The target is the Lin0064 protein from Listeria.

Target sequence: MLNTVNGELKINDELIVHPEYQFDEFKNTKYYDGQDGIKIIYLEKIQKIDTYHYFVNLFFKEKQLYSVSLINCDQNISESNEIDRKTIHDKILSENGIQNNVSYNWGKIISEYDPRSNISSIDIFYNIR

Starting binder: MEIDEKSIRVLSARYDEETGKWYFLVSYEADGKKKYATVKADKYARDLSKKELKKLIEEKLAQ

The predicted pose of the binder on its target:
């Protein structure tokens, strides 16, 4: 999963993101499909990272990767039980020895549930520049 | 294909401040199968009805 020492995230064998990851690097992957100028990219296919499955979002600012959002989809979770996805995310971070909302020299990791939108995600933020 | 309007959920939302566009990951059922799409809107998900979300999905699928 995420290497907390250097901020490297292996989304799969062909998509390995890291601090200061550039959109030009993304263009060399099979996931590039003409998204030039689009800053917010949801990967079309569910990704398996270690033993868990996620929808993956990449958010670029000024052609540099600003964040990755992971939305676990291993379980079918109803709208009224969206907080259960947050619980799953917290368990995954704990299993990997990752403390929620901890800053590293390359960025930080947050597991969050937003009750206004009823959305849960693991967000990995990279320092810009 | 007939999208089950009541099945539509927003699983993720991101806002691009430079364009004023929202990007949503949505799930829905169509023809008895669970499916996913990414859609764009000028309004936040909470301000969009399931009927409006269905229209956005239909427009995306027609591309």
């Amino acid at each position: 999963m995420l290497n907390t020492v250097n901020g490297e995230l292996k989304i799969n064998d062909e998509l390995i993101v890291h601090p200061e990851y550039q959109f030009d690097e993304f263009k060399n992957t099979k996931y590039y499909d003409g998204q030039d100028g689009i800053k917010i990219i949801y990967l079309e296919k569910i990704q398996k990272i270690d033993t868990y499955h996620y929808f993956v979002n990449l958010f670029f600012k000024e052609k540099q990767l600003y964040s990755v959002s992971l939305i676990n989809c291993d379980q079918n979770i109803s709208e009224s039980n969206e907080i259960d996805r947050k619980t799953i995310h917290d368990k995954i971070l704990s299993e990997n020895g990752i403390q929620n909302n901890v800053s590293y020299n390359w960025g930080k990791i947050i597991s969050e549930y937003d009750p206004r939108s009823n959305i849960s995600s693991i967000d990995i933020f990279y320092n810009i520049r | 294909m007939e999208i089950d309007e009541k099945s539509i959920r927003v699983l993720s939302a991101r806002y691009d401040e430079e364009t004023g566009k929202w990007y949503f990951l949505v799930s829905y059922e169509a023809d008895g199968k669970k499916k996913y799409a990414t859609v764009k809107a000028d309004k936040y998900a909470r301000d969009l009805s399931k009927k409006e979300l269905k229209k956005l999905i239909e427009e995306k699928l027609a591309q």

All structures and effects described here are computed, and none has been confirmed by experiment.

The first round, Lys34→Tyr on the binder's third strand, is predicted to weaken binding greatly. The lysine donates a hydrogen bond to target Asn76, whereas the tyrosine variant has no reliable placement on the target. A rigid ring may be a poor stand-in for a flexible amine here.

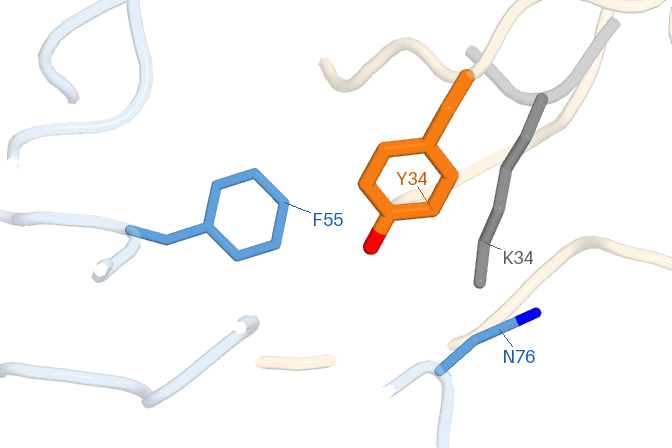
Lys34→Tyr near target Phe55 and Asn76, with the old side chain gray, the new one orange and target residues blue. Here and below, any dashes link polar atoms that lie close in one sampled model; the description keeps to bonds found in a majority of the models.

Leu25→Ile, on the second strand, is expected to hurt badly. Leucine lies against target Tyr42 and Phe55, and with isoleucine the binding mode becomes uncertain. Both are equally large and hydrophobic, so the position of the branch probably matters against these rings.

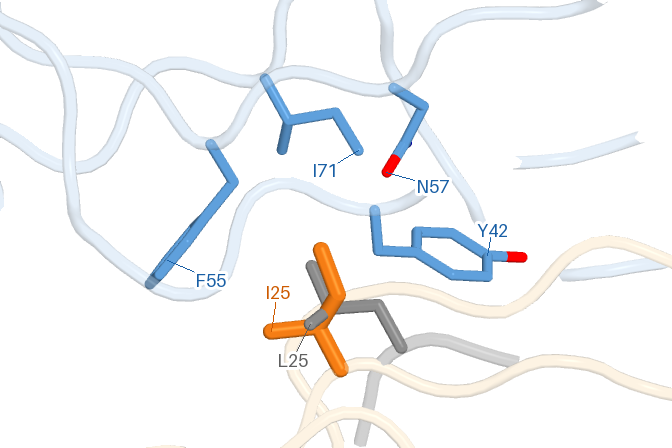
Leu25→Ile with target Tyr42, Phe55, Asn57 and Ile71.

With Tyr36→Trp, on the third strand, the design is predicted to bind more tightly and becomes the incumbent. Tyrosine rests on target Phe55; the broader indole keeps that contact and also reaches Ile46. The extra nonpolar contact plausibly contributes, even though binder Tyr44 comes away from target Ser117.

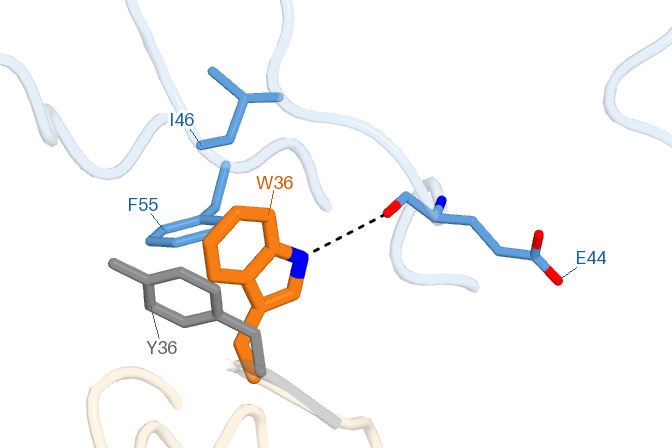
Tyr36→Trp with target Glu44, Ile46 and Phe55.

Arg14→Trp + Phe24→Glu is predicted to bind far worse. From the first strand, Arg14 lies across target Ile40 and Phe59, hydrogen-bonds to Ser69 and pairs with Asp123, while Phe24 only grazes Tyr42. The variant finds no convincing pose. Either the bulky indole or a charge that unsettles the binder's own fold could be responsible.

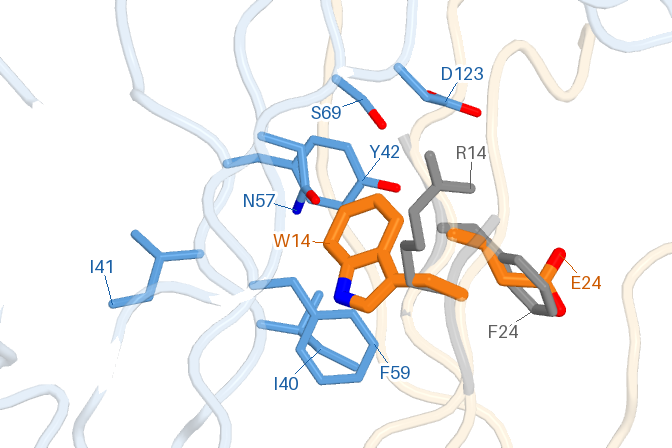
Arg14→Trp + Phe24→Glu laid onto the earlier pose, with target Ile40, Tyr42, Phe59, Ser69 and Asp123.

The next round, Thr38→Asn + Arg46→Glu, is expected to hurt. On the third strand, asparagine keeps threonine's contact with target Tyr42, touches Glu44 and hydrogen-bonds to the backbone of Tyr42 and Leu43. Loop position 46 merely brushes target Arg116 with either charge. Binder Asp16 and Glu17 also engage target Lys39, while Ser12 leaves Ile71. The contacts, mostly gains, do not explain the result.

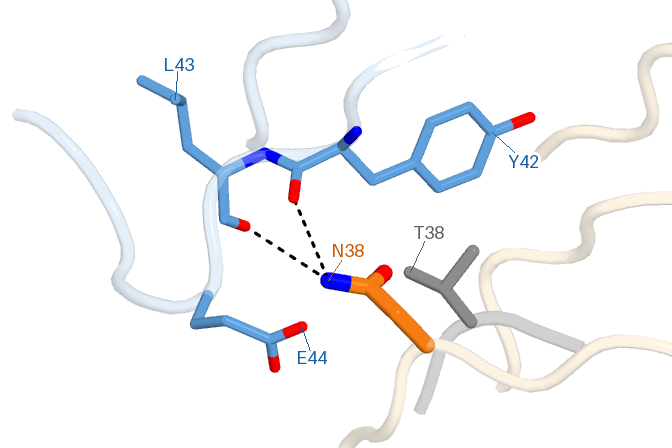
Thr38→Asn with target Tyr42, Leu43 and Glu44.

For Ser12→Arg + Tyr23→Phe, the prediction is much weaker binding. Ser12, on the first strand, hydrogen-bonds to target Tyr42 and fits against that ring and Ile71; Tyr23, on the second, covers Ile38 and Ile40. The variant cannot be placed with confidence. Arginine may be too long for serine's space, although this round cannot separate the substitutions.

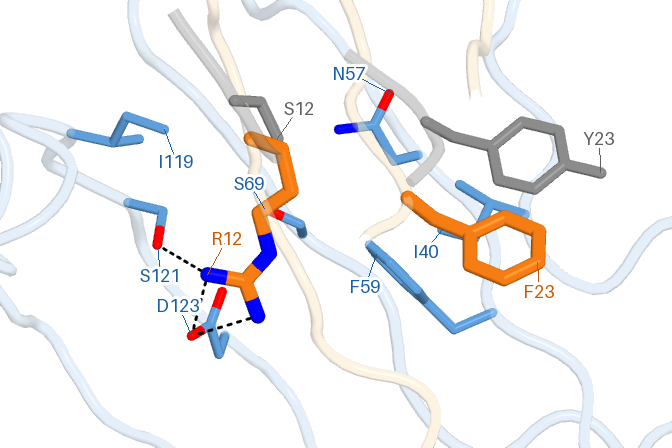
Ser12→Arg + Tyr23→Phe with target Ile40, Asn57, Phe59, Ser69 and Asp123.

Asp16→Leu, on the first strand, is predicted to weaken binding sharply. Aspartate sits at the fringe of target Lys39 and Ile40, and leucine presses against both. Meanwhile binder Ser12 loses target Ile71 and binder Tyr23 loses Ile38. Perhaps leucine nudges the sheet out of position, or the negative charge near Lys39 is missed.

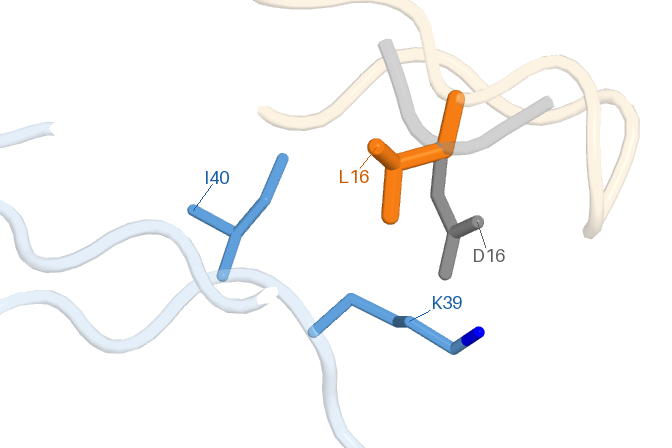
Asp16→Leu with target Lys39 and Ile40.

The design carrying Arg14→Thr is predicted to bind more weakly. Threonine still touches target Ile40 and Phe59, but trades the Ser69 hydrogen bond and Asp123 salt bridge for hydrogen bonds to Tyr42 and Asn57. Binder Tyr23 also slips off target Ile38. The site seems to prefer a long, positively charged side chain that can reach Ser69.

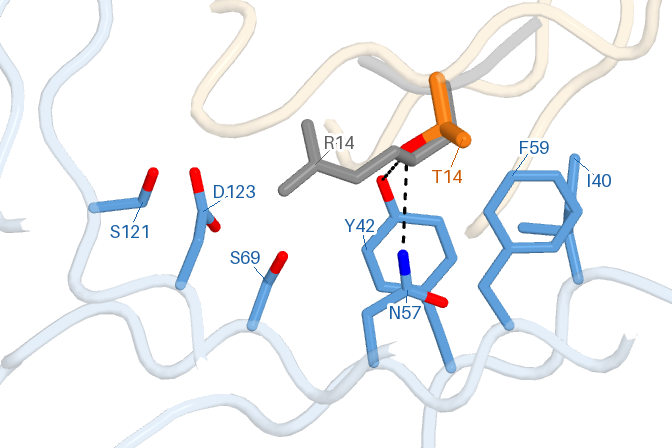
Arg14→Thr with target Ile40, Tyr42, Asn57, Phe59, Ser69 and Asp123.

Ser12→Pro is expected to hurt severely, and the incumbent stays. Serine's contacts with target Tyr42 and Ile71 give way to an ill-defined complex. Proline has neither a hydroxyl nor a backbone NH, so it probably both forfeits the hydrogen bond and distorts the strand.

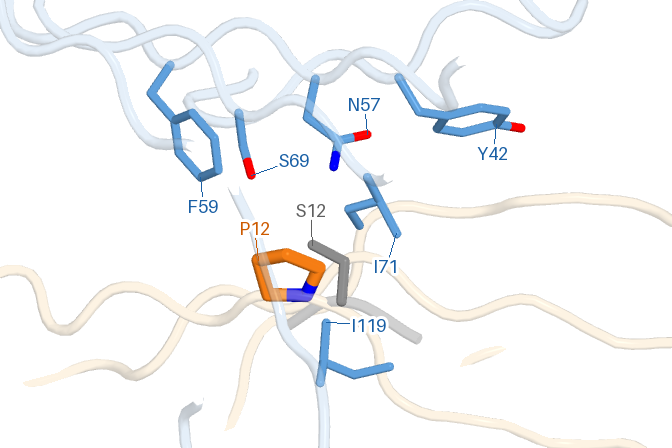
Ser12→Pro with target Tyr42, Asn57, Ser69 and Ile71.

Arg9→Lys + Leu25→Glu is predicted to bind much worse. On the first strand, Arg9 hydrogen-bonds to the backbone of target Ile77, lies along Glu79 and forms a salt bridge with Glu82, despite Arg85 nearby. The variant docks differently, with Lys9 pairing with target Asp33 and Glu25 meeting Ile38 instead of Tyr42 and Phe55. A carboxylate would suit those rings poorly, but the loss of arginine may matter too.

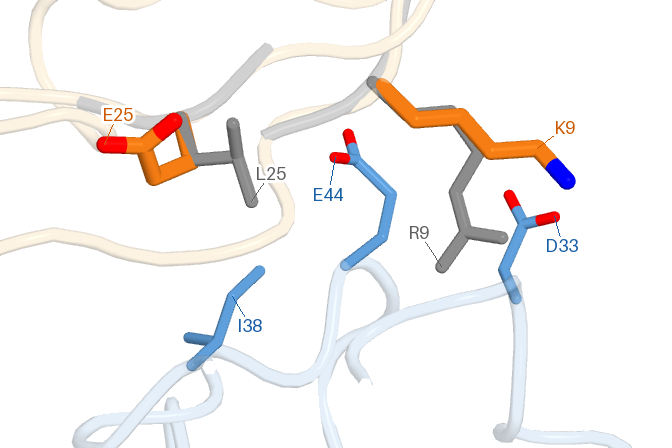
Arg9→Lys + Leu25→Glu, the old binder laid onto the new pose, with target Asp33, Ile38 and Glu44.

Ser12→Asn is predicted to strengthen binding and is carried forward alongside Trp36. Asparagine keeps serine's hydrogen bond to target Tyr42 and its contact with Tyr42 and Ile71. Elsewhere, binder Tyr44 returns to target Ser117, now with a hydrogen bond, and binder Glu18 is no longer close to the like-charged Glu62. A slightly larger polar group may seat the binder better.

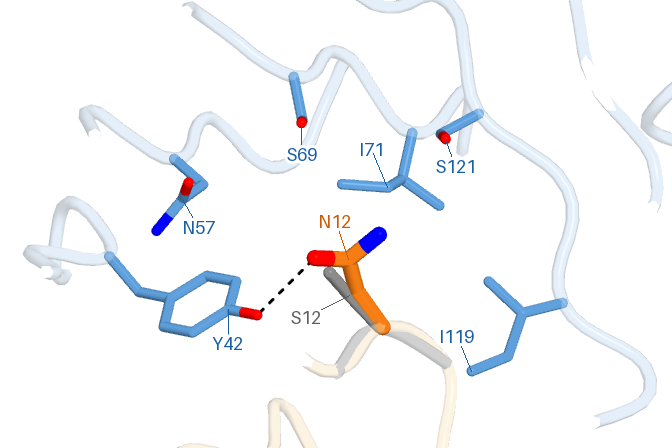
Ser12→Asn with target Tyr42, Asn57, Ser69 and Ile71.

With Phe24→Trp, on the second strand, the binder is predicted to bind far more weakly, and no dependable pose emerges. Phenylalanine hardly meets target Tyr42, so interface contacts offer little explanation. Side chains alternate along a strand, and this one, between the target-facing Tyr23 and Leu25, probably points into the binder's core, where tryptophan may not fit.

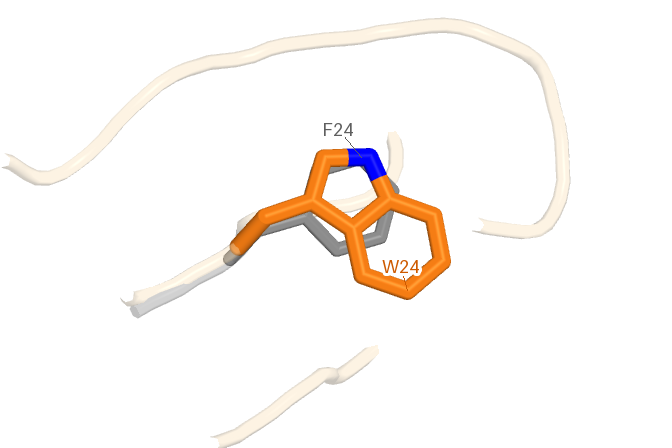
Phe24→Trp, with no target residue close enough to be drawn.

Leu11→Phe + Glu18→Tyr is expected to hurt a great deal. Leu11, on the first strand, sits against target Phe55, and Glu18, in a loop, forms a salt bridge with Lys39. The variant's position on the target is unresolved. Crowding at Phe55 and loss of the charge pair are both plausible causes.

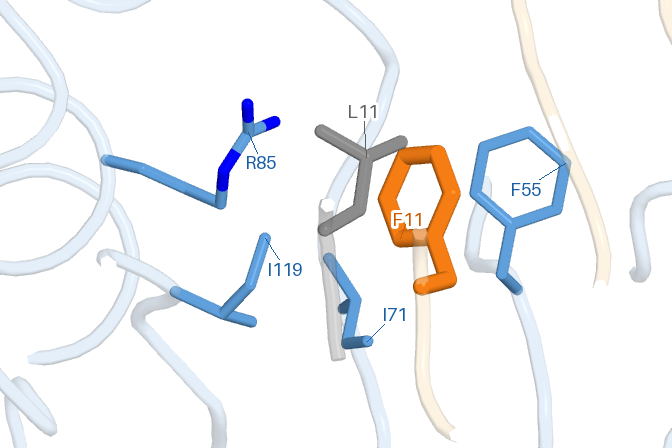
Leu11→Phe with target Phe55, Ile71, Arg85 and Ile119.

Leu11→Phe + Leu25→Ala is predicted to weaken binding drastically, again leaving no trustworthy pose. Both leucines contact target Phe55, and enlarging one while shrinking the other does not appear to balance out. Phe11 is common to this round and the previous one, which makes it suspect without isolating it, and alanine would itself cover little of Tyr42 and Phe55.

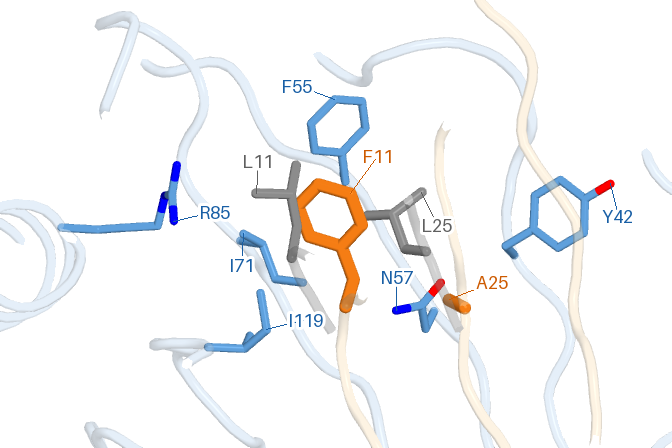
Leu11→Phe + Leu25→Ala with target Tyr42, Phe55, Asn57 and Ile71.

Arg14→Lys + Trp36→His is predicted to bind better, giving a new incumbent that retains Asn12. Lysine keeps target Ile40 and the Ser69 hydrogen bond, picks up Asn57, and gives up Phe59 and Asp123. Histidine loses Ile46 but stays on Phe55 and preserves a hydrogen bond to the Glu44 backbone, which tryptophan makes in the preceding incumbent. The backbone of binder Ala13 now hydrogen-bonds to target Tyr42, suggesting that smaller side chains let the strand settle closer. Neither substitution can take sole credit, but the Asp123 and Ile46 contacts appear dispensable in this combination.

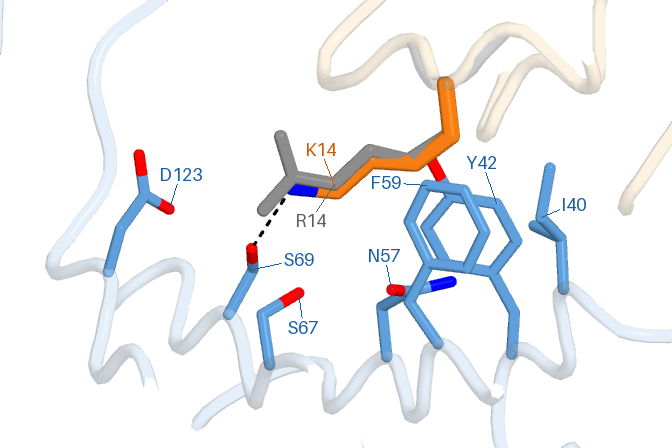
Arg14→Lys with target Ile40, Asn57, Phe59, Ser69 and Asp123.

Much weaker binding is predicted for Ala13→Pro + Tyr15→Phe, both on the first strand. Ala13 supplies the backbone hydrogen bond to target Tyr42, while Tyr15 only skirts Ile40 and Phe59. The variant has no well-defined docking. Proline's disruption of the strand is the likelier cause, though the missing hydroxyl cannot be excluded.

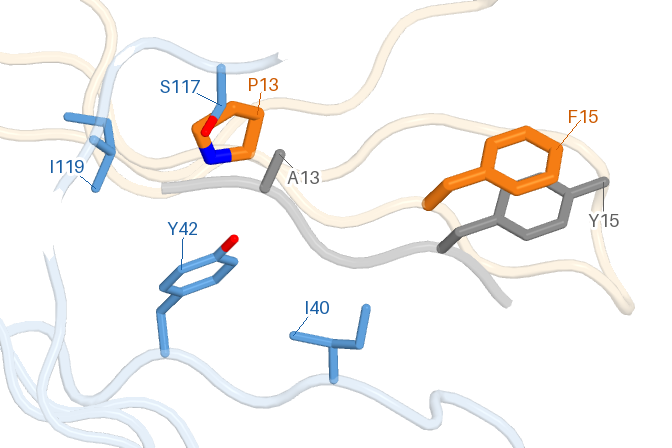
Ala13→Pro + Tyr15→Phe with target Ile40, Tyr42, Ser117 and Ile119.

Tyr23→Phe on its own is expected to make little difference, so the incumbent keeps tyrosine. Either ring lies on target Ile40, and the hydroxyl seems unnecessary. This points to Arg12 as the trouble in the earlier pairing, although the surrounding design has since changed.

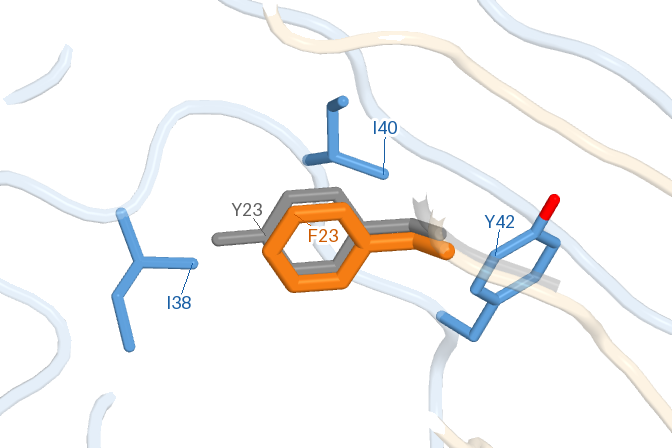
Tyr23→Phe with target Ile38, Ile40 and Tyr42.

Arg46→Lys is predicted to leave binding about the same and is not adopted. The loop arginine sits near the like-charged target Arg116, and lysine makes only glancing contact with it. Both are positive and peripheral, which may be why the exchange matters so little.

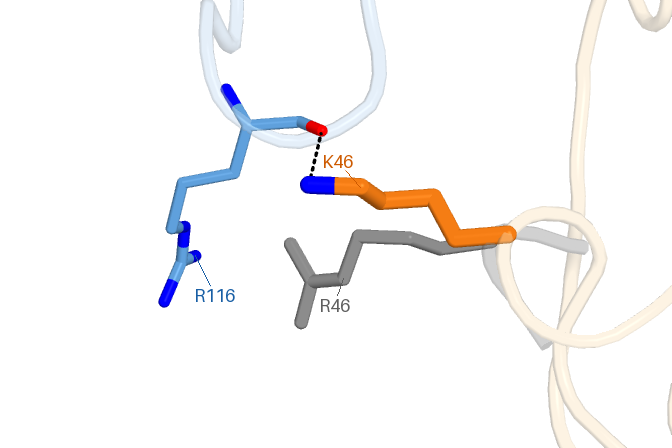
Arg46→Lys with target Arg116.

The best design overall carries Ser12→Asn + Arg14→Lys + Tyr36→His, the last reached by way of tryptophan. It has a confidently modelled interface and is predicted to bind far better than the starting binder.

Final binder: MEIDEKSIRVLNAKYDEETGKWYFLVSYEADGKKKHATVKADKYARDLSKKELKKLIEEKLAQ

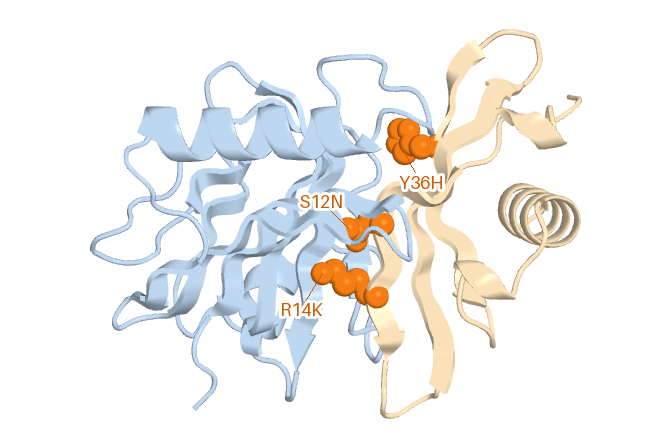
The final complex, with the target pale blue, the binder pale orange and the side chains that differ from the start as orange spheres.

The predictions favor a binder whose sheet fits closely over target Tyr42 and Phe55. That means leucine at binder positions 11 and 25, a compact polar residue at 12, best asparagine, and a backbone at 13 free to hydrogen-bond to Tyr42, with Thr38 against the same ring. Position 36 does well with a ring that rests on Phe55 and hydrogen-bonds to the Glu44 backbone. Position 14 favors a long, positive side chain spanning target Ile40 and Ser69, with Lys14 and His36 the best pairing tried, and 23 accepts tyrosine or phenylalanine over Ile40.

Around this center, the best model keeps polar links from binder Arg9 to target Ile77 and Glu82, Glu18 to Lys39, Lys34 to Asn76, Tyr44 to Ser117 and Lys50 to Glu79; of these, only Lys34 is tested alone. The predictions disfavor proline in the first strand, replacing Leu25 or Phe24, leucine at 16, tyrosine at 34 and, on evidence from paired substitutions only, bulky residues at 11, 12 or 14. Added contacts alone are a poor guide, and small changes that preserve the fit around Tyr42 and Phe55 are the better prospect.